# Designing a minibinder for a DUF4625 protein

An aspartate with arginines for neighbours sits in a strand of our target, a DUF4625 domain-containing protein from Chitinophagaceae. We follow a 92-residue minibinder that lies along this strand. All structures and binding outcomes here are computed predictions, not measurements.

Target: MKKLLALFLVAGVLAACSKDSFKTVPQVKIESISPEEAFNGSIIEMLATVTDQEGDLQDSVIVVRKRFNAGTELSVDSTRLSLKGLGVPNKQKIELRVTVSYGRLYPEYAIFQDLERNFDREFSIGLVVLDNAGNRSEYVESEKILLRKFQ

Starting binder: ELDITYYVENDTLVFDFEVDFTKPDGTTVPVSVSVLVWVEEDGSLAANANFRVPAGAISYDEIPDLDPDEAFDEVEDEIGDIIDAWVAEQLQ

In silico complex, binder last:
Amino acid sequence: MKKLLALFLVAGVLAACSKDSFKTVPQVKIESISPEEAFNGSIIEMLATVTDQEGDLQDSVIVVRKRFNAGTELSVDSTRLSLKGLGVPNKQKIELRVTVSYGRLYPEYAIFQDLERNFDREFSIGLVVLDNAGNRSEYVESEKILLRKFQ
Amino acid sequence: ELDITYYVENDTLVFDFEVDFTKPDGTTVPVSVSVLVWVEEDGSLAANANFRVPAGAISYDEIPDLDPDEAFDEVEDEIGDIIDAWVAEQLQ
């Protein structure tokens, strides 16, 4: 039996003294991405912080995956995940945990990254967040990790 | 009219096809779409979509305009019977 719950939302309340607080569009900061090397079956986890002046419930997250060859961008994949109905707190600061399954060994994940067959591949995850008013954050992107080839 | 390839992988039904995305300036970009369909543990049907574009074909400001609901609407009549048959097999 499969469950599609690739996006775990960890609600954190931080009393923020922020230089960028009170902006009307969502602001996104990537905190980390792991592991540094992924093999078939690895679950790639990216942690991000989203801030919003109004504390409005966020509408959705667009998870952007990029592949690189020697630093040159090859392709861009995007998947939209709804934040509605996930119990997202109505707060000015939210922590997101985004998971991507490398390969399809674990079908319960919503976002898959296809196996690299010929070469090890540099890979990054980025985000665009949409709030309930239709505002879009700037695009932000993680450090690169390595997808190990699987033949 | 659409050329749709489908298969099952790890209990997930996958439909692969290509659509043209029209940018605000009127130009079109081919977008590769994968629609994934599966049955949740509680028996409900779930779906999602992935969009792949070539590097440089679309800016990240335009990525939010790739709408999974529009992609589902475009293929719904063509894939609905396949989904229904596959679901019936899962309930056996």
């Amino acid at each position: 039996m499969k469950k599609l719950l690739a996006l775990f939302l960890v609600a954190g309340v931080l009393a923020a003294c922020s230089k960028d607080s009170f902006k009307t569009v969502p602001q996104v900061k990537i905190e980390s991405i792991s592991p540094e090397e992924a093999f078939n079956g690895s679950i790639i986890e990216m942690l991000a912080t989203v801030t919003d002046q109004e504390g409005d419930l966020q509408d959705s997250v667009i998870v952007v995956r990029k592949r690189f060859n020697a630093g040159t961008e090859l392709s861009v994949d995007s998947t939209r995940l709804s934040l509605k109905g996930l119990g997202v707190p109505n707060k000015q600061k939210i922590e997101l945990r985004v998971t991507v399954s490398y390969g399809r060994l674990y079908p319960e994940y919503a976002i898959f990254q296809d196996l690299e067959r010929n070469f090890d591949r540099e890979f990054s995850i980025g985000l665009v967040v949409l709030d309930n008013a239709g505002n879009r954050s700037e695009y932000v992107e993680s450090e690169k990790i390595l997808l190990r080839k699987f033949q | 009219e659409l050329d749709i390839t489908y298969y099952v992988e790890n209990d997930t039904l996958v439909f692969d096809f290509e659509v043209d995305f029209t940018k605000p300036d009127g130009t079109t970009v081919p977008v590769s779409v994968s629609v994934l369909v599966w049955v949740e543990e509680d028996g409900s049907l779930a779906a999602n979509a992935n969009f792949r574009v070539p590097a440089g074909a679309i800016s990240y400001d335009e990525i939010p305009d790739l709408d999974p609901d529009e992609a589902f609407d475009e293929v719904e009549d063509e894939i609905g019977d396949i989904i229904d048959a596959w679901v019936a097999e899962q309930l056996q």

The aspartate is target Asp77, which hydrogen-bonds to binder Asn50 and forms a salt bridge with binder Arg52. Alongside them in the binder's fourth strand, Phe51 and Val53 pair backbones with target Ser78 and Val76. Each round makes two changes to the binder, so neither alone can claim the outcome.

## Round 1: Glu18 to Gln, Phe21 to Gln

For predicted binding, is this pair an upgrade or a downgrade?

Result: A large downgrade. Neither second-strand residue steadily touches the target beforehand, yet the variant has no reliable placement. Losing phenylalanine may weaken the binder's own fold.

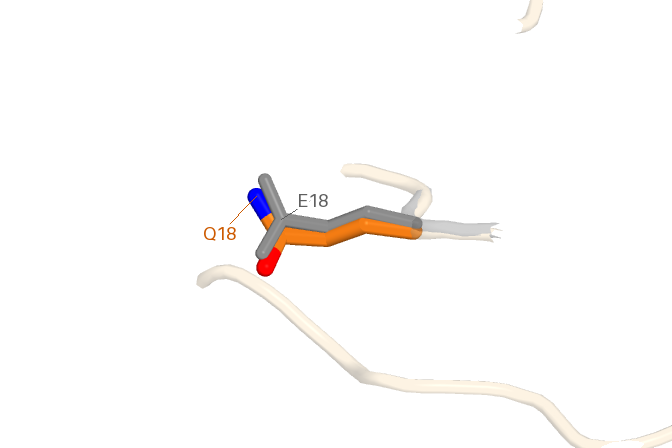
Glu18 to Gln on the earlier pose, with the old side chain gray, the new one orange, and no target residue (blue elsewhere) near enough to draw. Dashes in these pictures mark polar contacts in a single prediction; a bond that most other predictions lack is treated as absent in the text.

## Round 2: Trp38 to Asn, Ile63 to Gln

Is this variant predicted to be a poorer binder than the running best?

Result: Yes, much poorer. Binder loop residue Ile63 originally rests against target Val64, while third-strand Trp38 has no steady partner. The variant finds no convincing pose, perhaps because polar amides replace two hydrophobic groups.

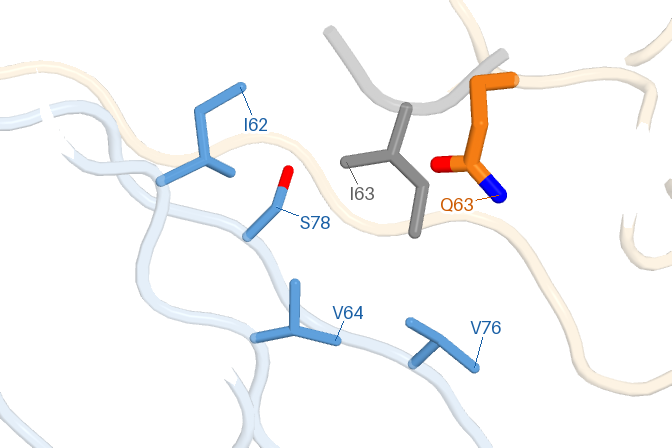
Ile63 to Gln on the earlier pose, near target Ile62, Val64 and Val76.

## Round 3: Asn48 to Tyr, Asn50 to His

A colleague expects weaker binding. Does the prediction agree?

Result: Yes, far weaker. Binder Asn48 only grazes the target, but Asn50 hydrogen-bonds to target Arg65, Asp77 and Thr79. The variant's placement is uncertain, and bulky rings may fit this polar network badly.

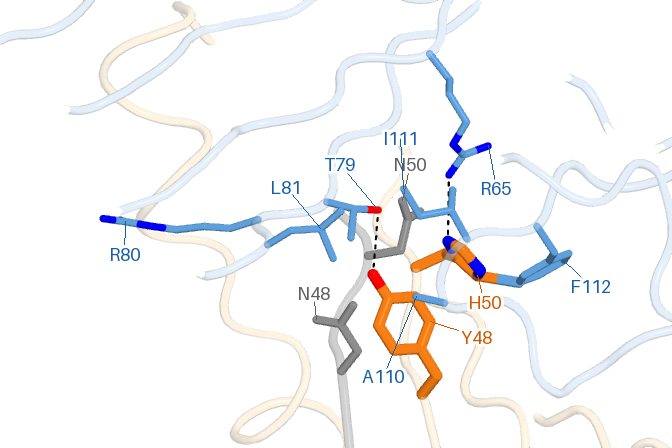
Asn48 to Tyr and Asn50 to His, with target Arg65, Thr79 and Ala110.

## Round 4: Arg52 to His, Ala55 to Phe

Where does predicted binding land relative to the running best?

Result: Far below it. Histidine, shorter and mostly neutral, probably cannot replace the salt bridge to target Asp77. Phenylalanine may crowd target Glu73 and Leu74, where the binder's alanine sits. No dependable pose emerges to check either idea.

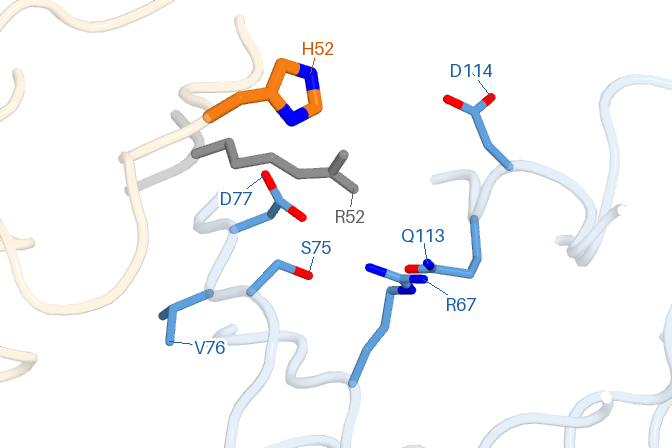
Arg52 to His, with target Arg67, Ser75 and Asp77.

## Round 5: Arg52 to Asp, Pro54 to Asp

Would these changes alter modelled binding?

Result: Yes, it weakens greatly. The binder docks differently, with Asp52 reaching target Arg65 and Thr79 instead of Asp77. Binder position 54, previously without a steady contact, now puts negative charge near target Asp77, suggesting repulsion.

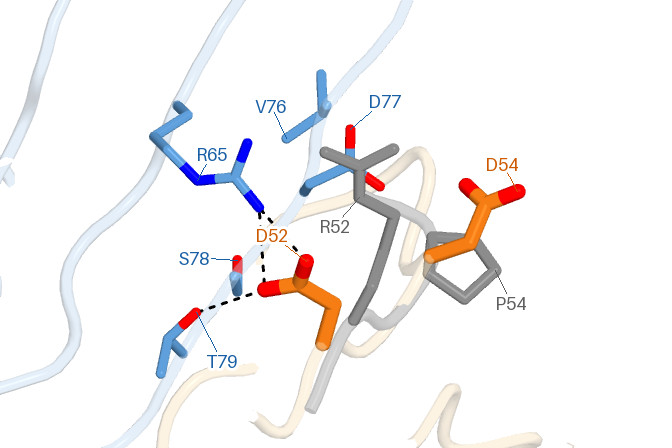
Arg52 to Asp and Pro54 to Asp near target Arg65, Asp77 and Thr79, with the old binder laid onto the new pose.

## Round 6: Leu36 to Met, Phe51 to Arg

Does this pair cost us any predicted binding?

Result: Yes, a great deal. Beforehand, binder Leu36 touches target Phe112, and binder Phe51 pairs with target Ser78. Afterwards, docking is unresolved. Arginine can make the same backbone bond, so disturbed side-chain packing is a plausible cause.

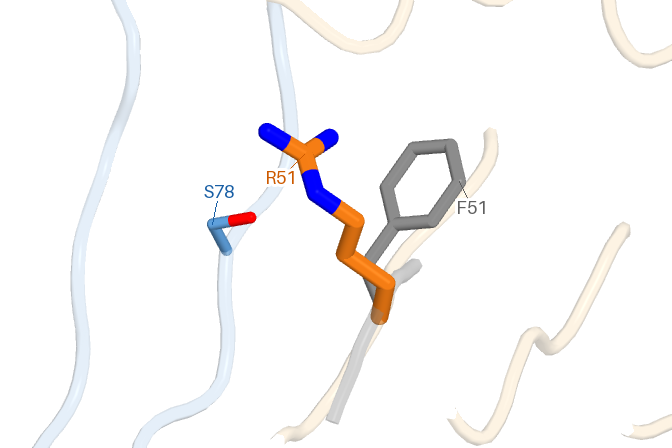
Phe51 to Arg on the earlier pose, beside target Ser78.

## Round 7: Val53 to Ala, Ala55 to Met

Should we expect an upgrade or a downgrade in binding?

Result: A steep predicted downgrade. Binder Val53 both pairs with and leans against target Val76. Alanine offers less surface and favors strands less, while methionine may be too large beside target Leu74. The variant cannot be placed reliably.

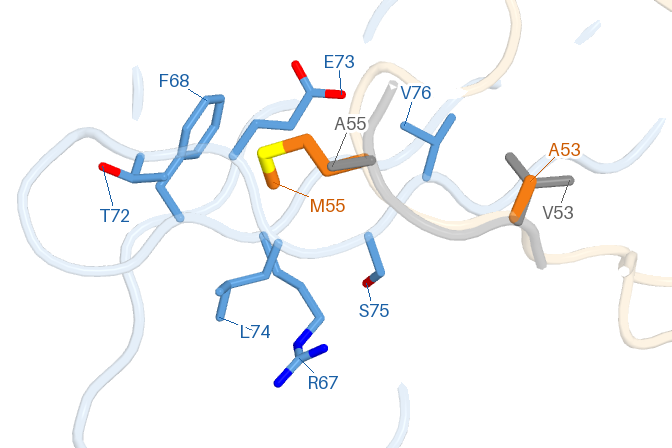
Val53 to Ala and Ala55 to Met on the earlier pose, near target Glu73, Leu74 and Val76.

## Round 8: Gly43 to Lys, Ile79 to Val

Is this a poorer predicted binder than the running best?

Result: No, a better one, and both changes carry forward. Neither binder position, in the fourth strand and the helix respectively, steadily touches the target before or after. The contacts do not explain this gain.

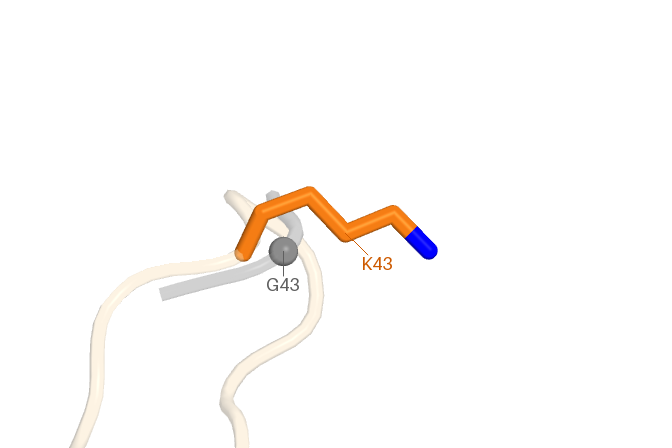
Gly43 to Lys, with no target residue close enough to draw.

## Round 9: Glu9 to Asp, Tyr60 to Trp

Is a colleague justified in expecting weaker binding?

Result: Yes, predicted binding falls sharply. Binder Asp9 keeps the salt bridge to target Arg104. In the binder's loop, Trp60 reaches target Val64 and Val76 but loses tyrosine's hydrogen bonds to Lys66 and Glu73, and the pose shifts. This spot may need a polar partner.

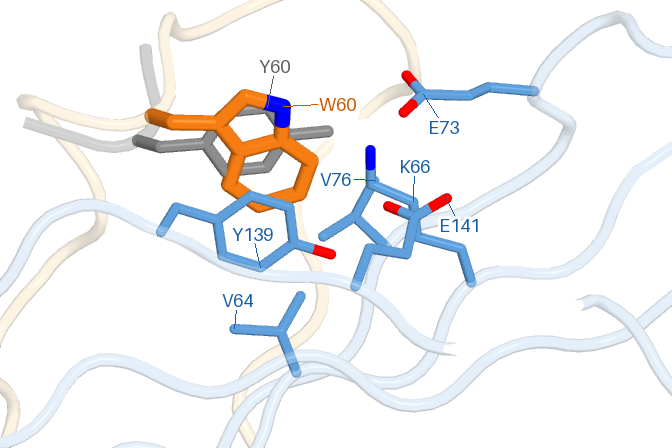
Tyr60 to Trp, with target Val64, Lys66, Glu73 and Tyr139.

## Round 10: Tyr60 to Asp, Phe72 to Tyr

Where does this variant land against the running best?

Result: Above it in predicted binding, so both changes stay. Binder Asp60 forms a salt bridge with target Lys66 and still touches Tyr139, which may outweigh the nearby target acids Glu73 and Glu141. Binder Ala49 gains a backbone hydrogen bond to target Thr79. Helix position 72 makes no steady contact either way.

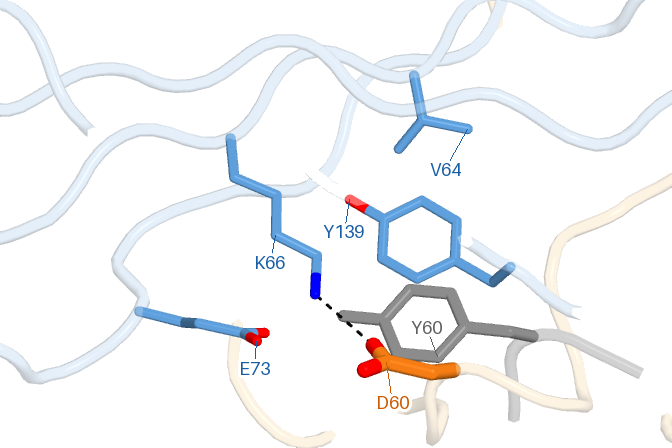
Tyr60 to Asp, with target Lys66, Glu73 and Tyr139.

## Round 11: Asp60 to Tyr, Asp65 to Tyr

Would this variant be expected to bind any differently?

Result: Yes, more weakly. The binder's loop loses salt bridges to target Lys66 and Arg80, and the pose moves. Binder Tyr60 hydrogen-bonds to that lysine, but Tyr65 only brushes the arginine. Acids seem better matched to these basic partners.

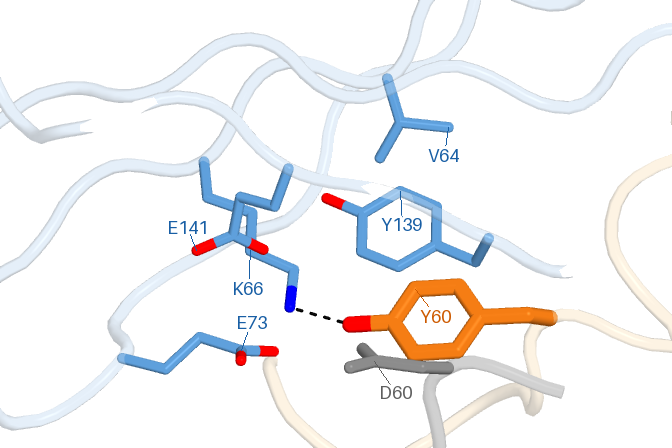
Asp60 to Tyr, with target Lys66, Glu73 and Tyr139.

## Round 12: Asn48 to Arg, Ala49 to Gly

Is there any cost in modelled binding?

Result: Yes, a heavy one. Binder Arg48 keeps the hydrogen bond to target Ala110's backbone and adds packing against Ile111 and Phe112. Binder Gly49, however, loses the backbone bond to target Thr79. Flexible glycine may loosen the strand.

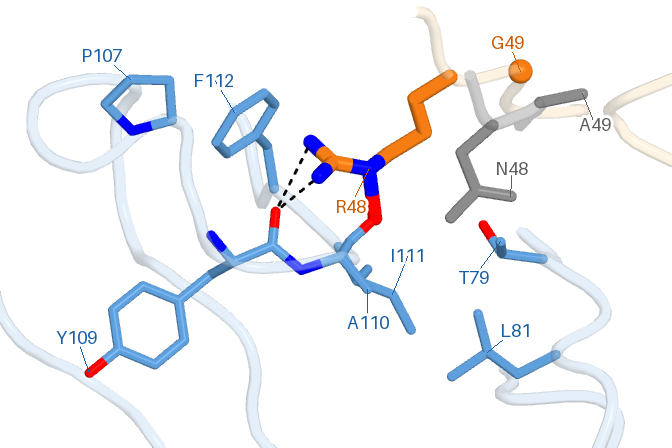
Asn48 to Arg and Ala49 to Gly, with target Thr79, Ala110, Ile111 and Phe112.

## Round 13: Asn10 to Leu, Asp67 to Tyr

Is this pair a predicted upgrade or downgrade?

Result: A large downgrade. Binder position 10 touches target Arg104 either way. Binder Tyr67 gives up aspartate's salt bridge to target Arg80 without finding a new partner, and the pose shifts. The lost charge is a likely contributor.

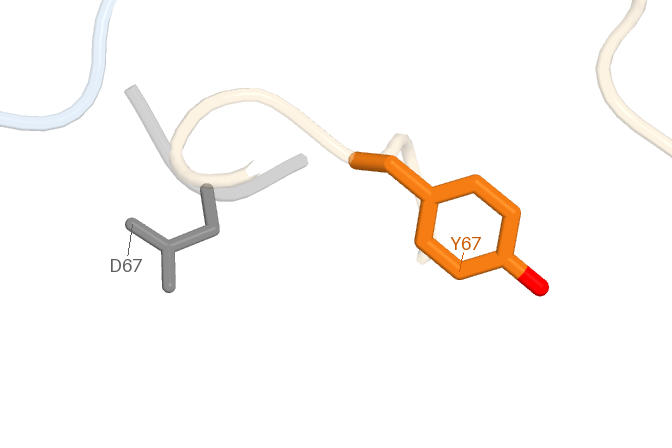
Asp67 to Tyr, with the old binder laid onto the new pose and no target residue near enough to draw.

## Round 14: Trp38 to His, Pro68 to Trp

Does this variant model as a poorer binder?

Result: Yes, poorer. Binder Trp38 by now rests on target Ala110, whereas histidine only skims target Pro107. In the binder's helix, Trp68 trades proline's contact with target Arg80 for Ile62 and Ser78. Redistributing this bulk may explain the accompanying shift in pose.

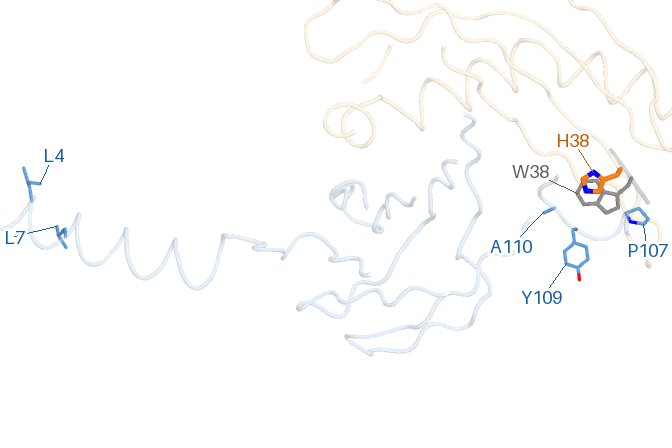
Trp38 to His, with target Pro107, Tyr109 and Ala110.

## Round 15: Glu40 to Leu, Pro64 to Met

A colleague suspects weaker binding. Is that the prediction?

Result: Yes, by a wide margin. Binder position 40 still lacks a steady partner. Where proline hardly touches, binder Met64 nestles against target Ile62, Val128, Leu130 and Arg136, but binder Ile63 loses its hold on Val128 and Arg136. Methionine may be displacing a useful neighbour.

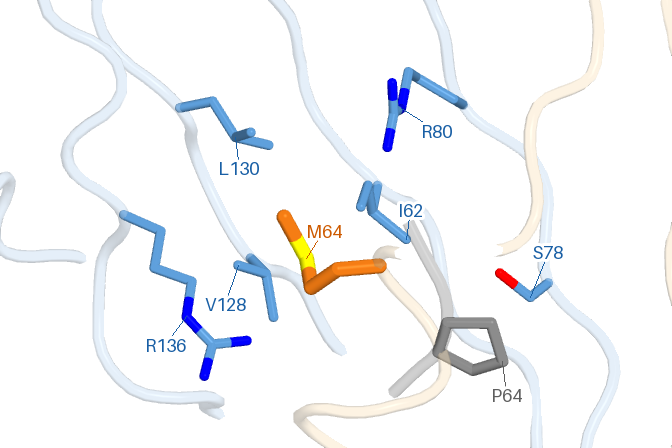
Pro64 to Met, with target Ile62, Val128, Leu130 and Arg136.

## Round 16: Glu40 to Lys, Asn48 to Gln

Where does computed binding land relative to the running best?

Result: Above it, and both changes are kept. Binder Lys40, in the third strand, gains contact with target Glu108, where positive charge plausibly suits. The longer binder Gln48 retains the bond to target Ala110's backbone while also touching and hydrogen-bonding to target Thr79.

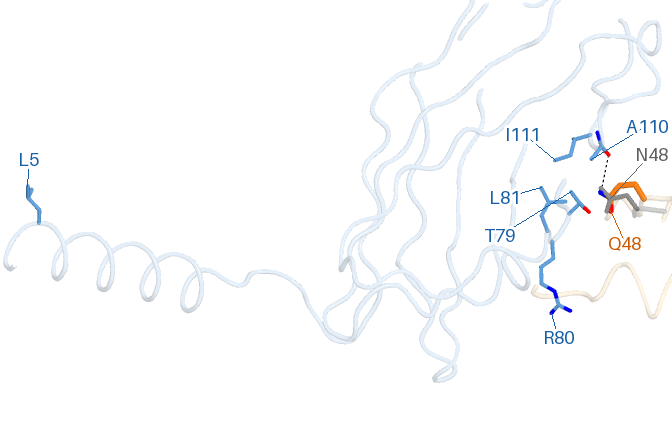
Asn48 to Gln, with target Thr79 and Ala110.

## The overall best design

Final binder: ELDITYYVENDTLVFDFEVDFTKPDGTTVPVSVSVLVWVKEDKSLAAQANFRVPAGAISDDEIPDLDPDEAYDEVEDEVGDIIDAWVAEQLQ

This design carries Glu40 to Lys, Gly43 to Lys, Asn48 to Gln, Tyr60 to Asp, Phe72 to Tyr and Ile79 to Val. It is predicted to bind far better than the start, with a confidently modelled interface.

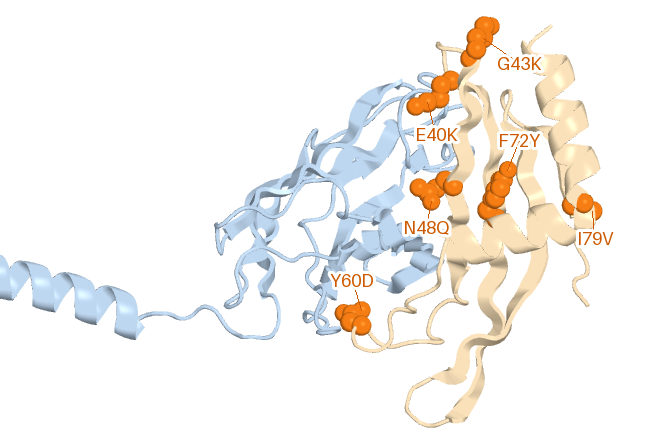
The final complex, with the target pale blue, the binder pale orange and changed side chains as orange spheres.

## What this target wants

The predictions favor an intact binder strand along target Val76 to Thr79. Binder Ala49, Phe51 and Val53 supply backbone bonds, the amides Gln48 and Asn50 supply side-chain hydrogen bonds, and positive Arg52 meets target Asp77.

Around that strand, they favor acids at binder position 60, facing target Lys66, and at 65 and 67, facing target Arg80. They also favor hydrophobic binder residues at 38 (tryptophan, on target Pro107, Ala110 and Phe112) and 63 (isoleucine, on target Val64 and Val128), plus lysine at 40 beside target Glu108.

Although the evidence comes from paired changes, the predictions argue against glycine at binder position 49, rings at 48 and 50, acids near target Asp77, and extra bulk at binder positions 55, 64 and 68. Added contacts alone do not ensure better predicted binding, and residues away from the interface deserve care too.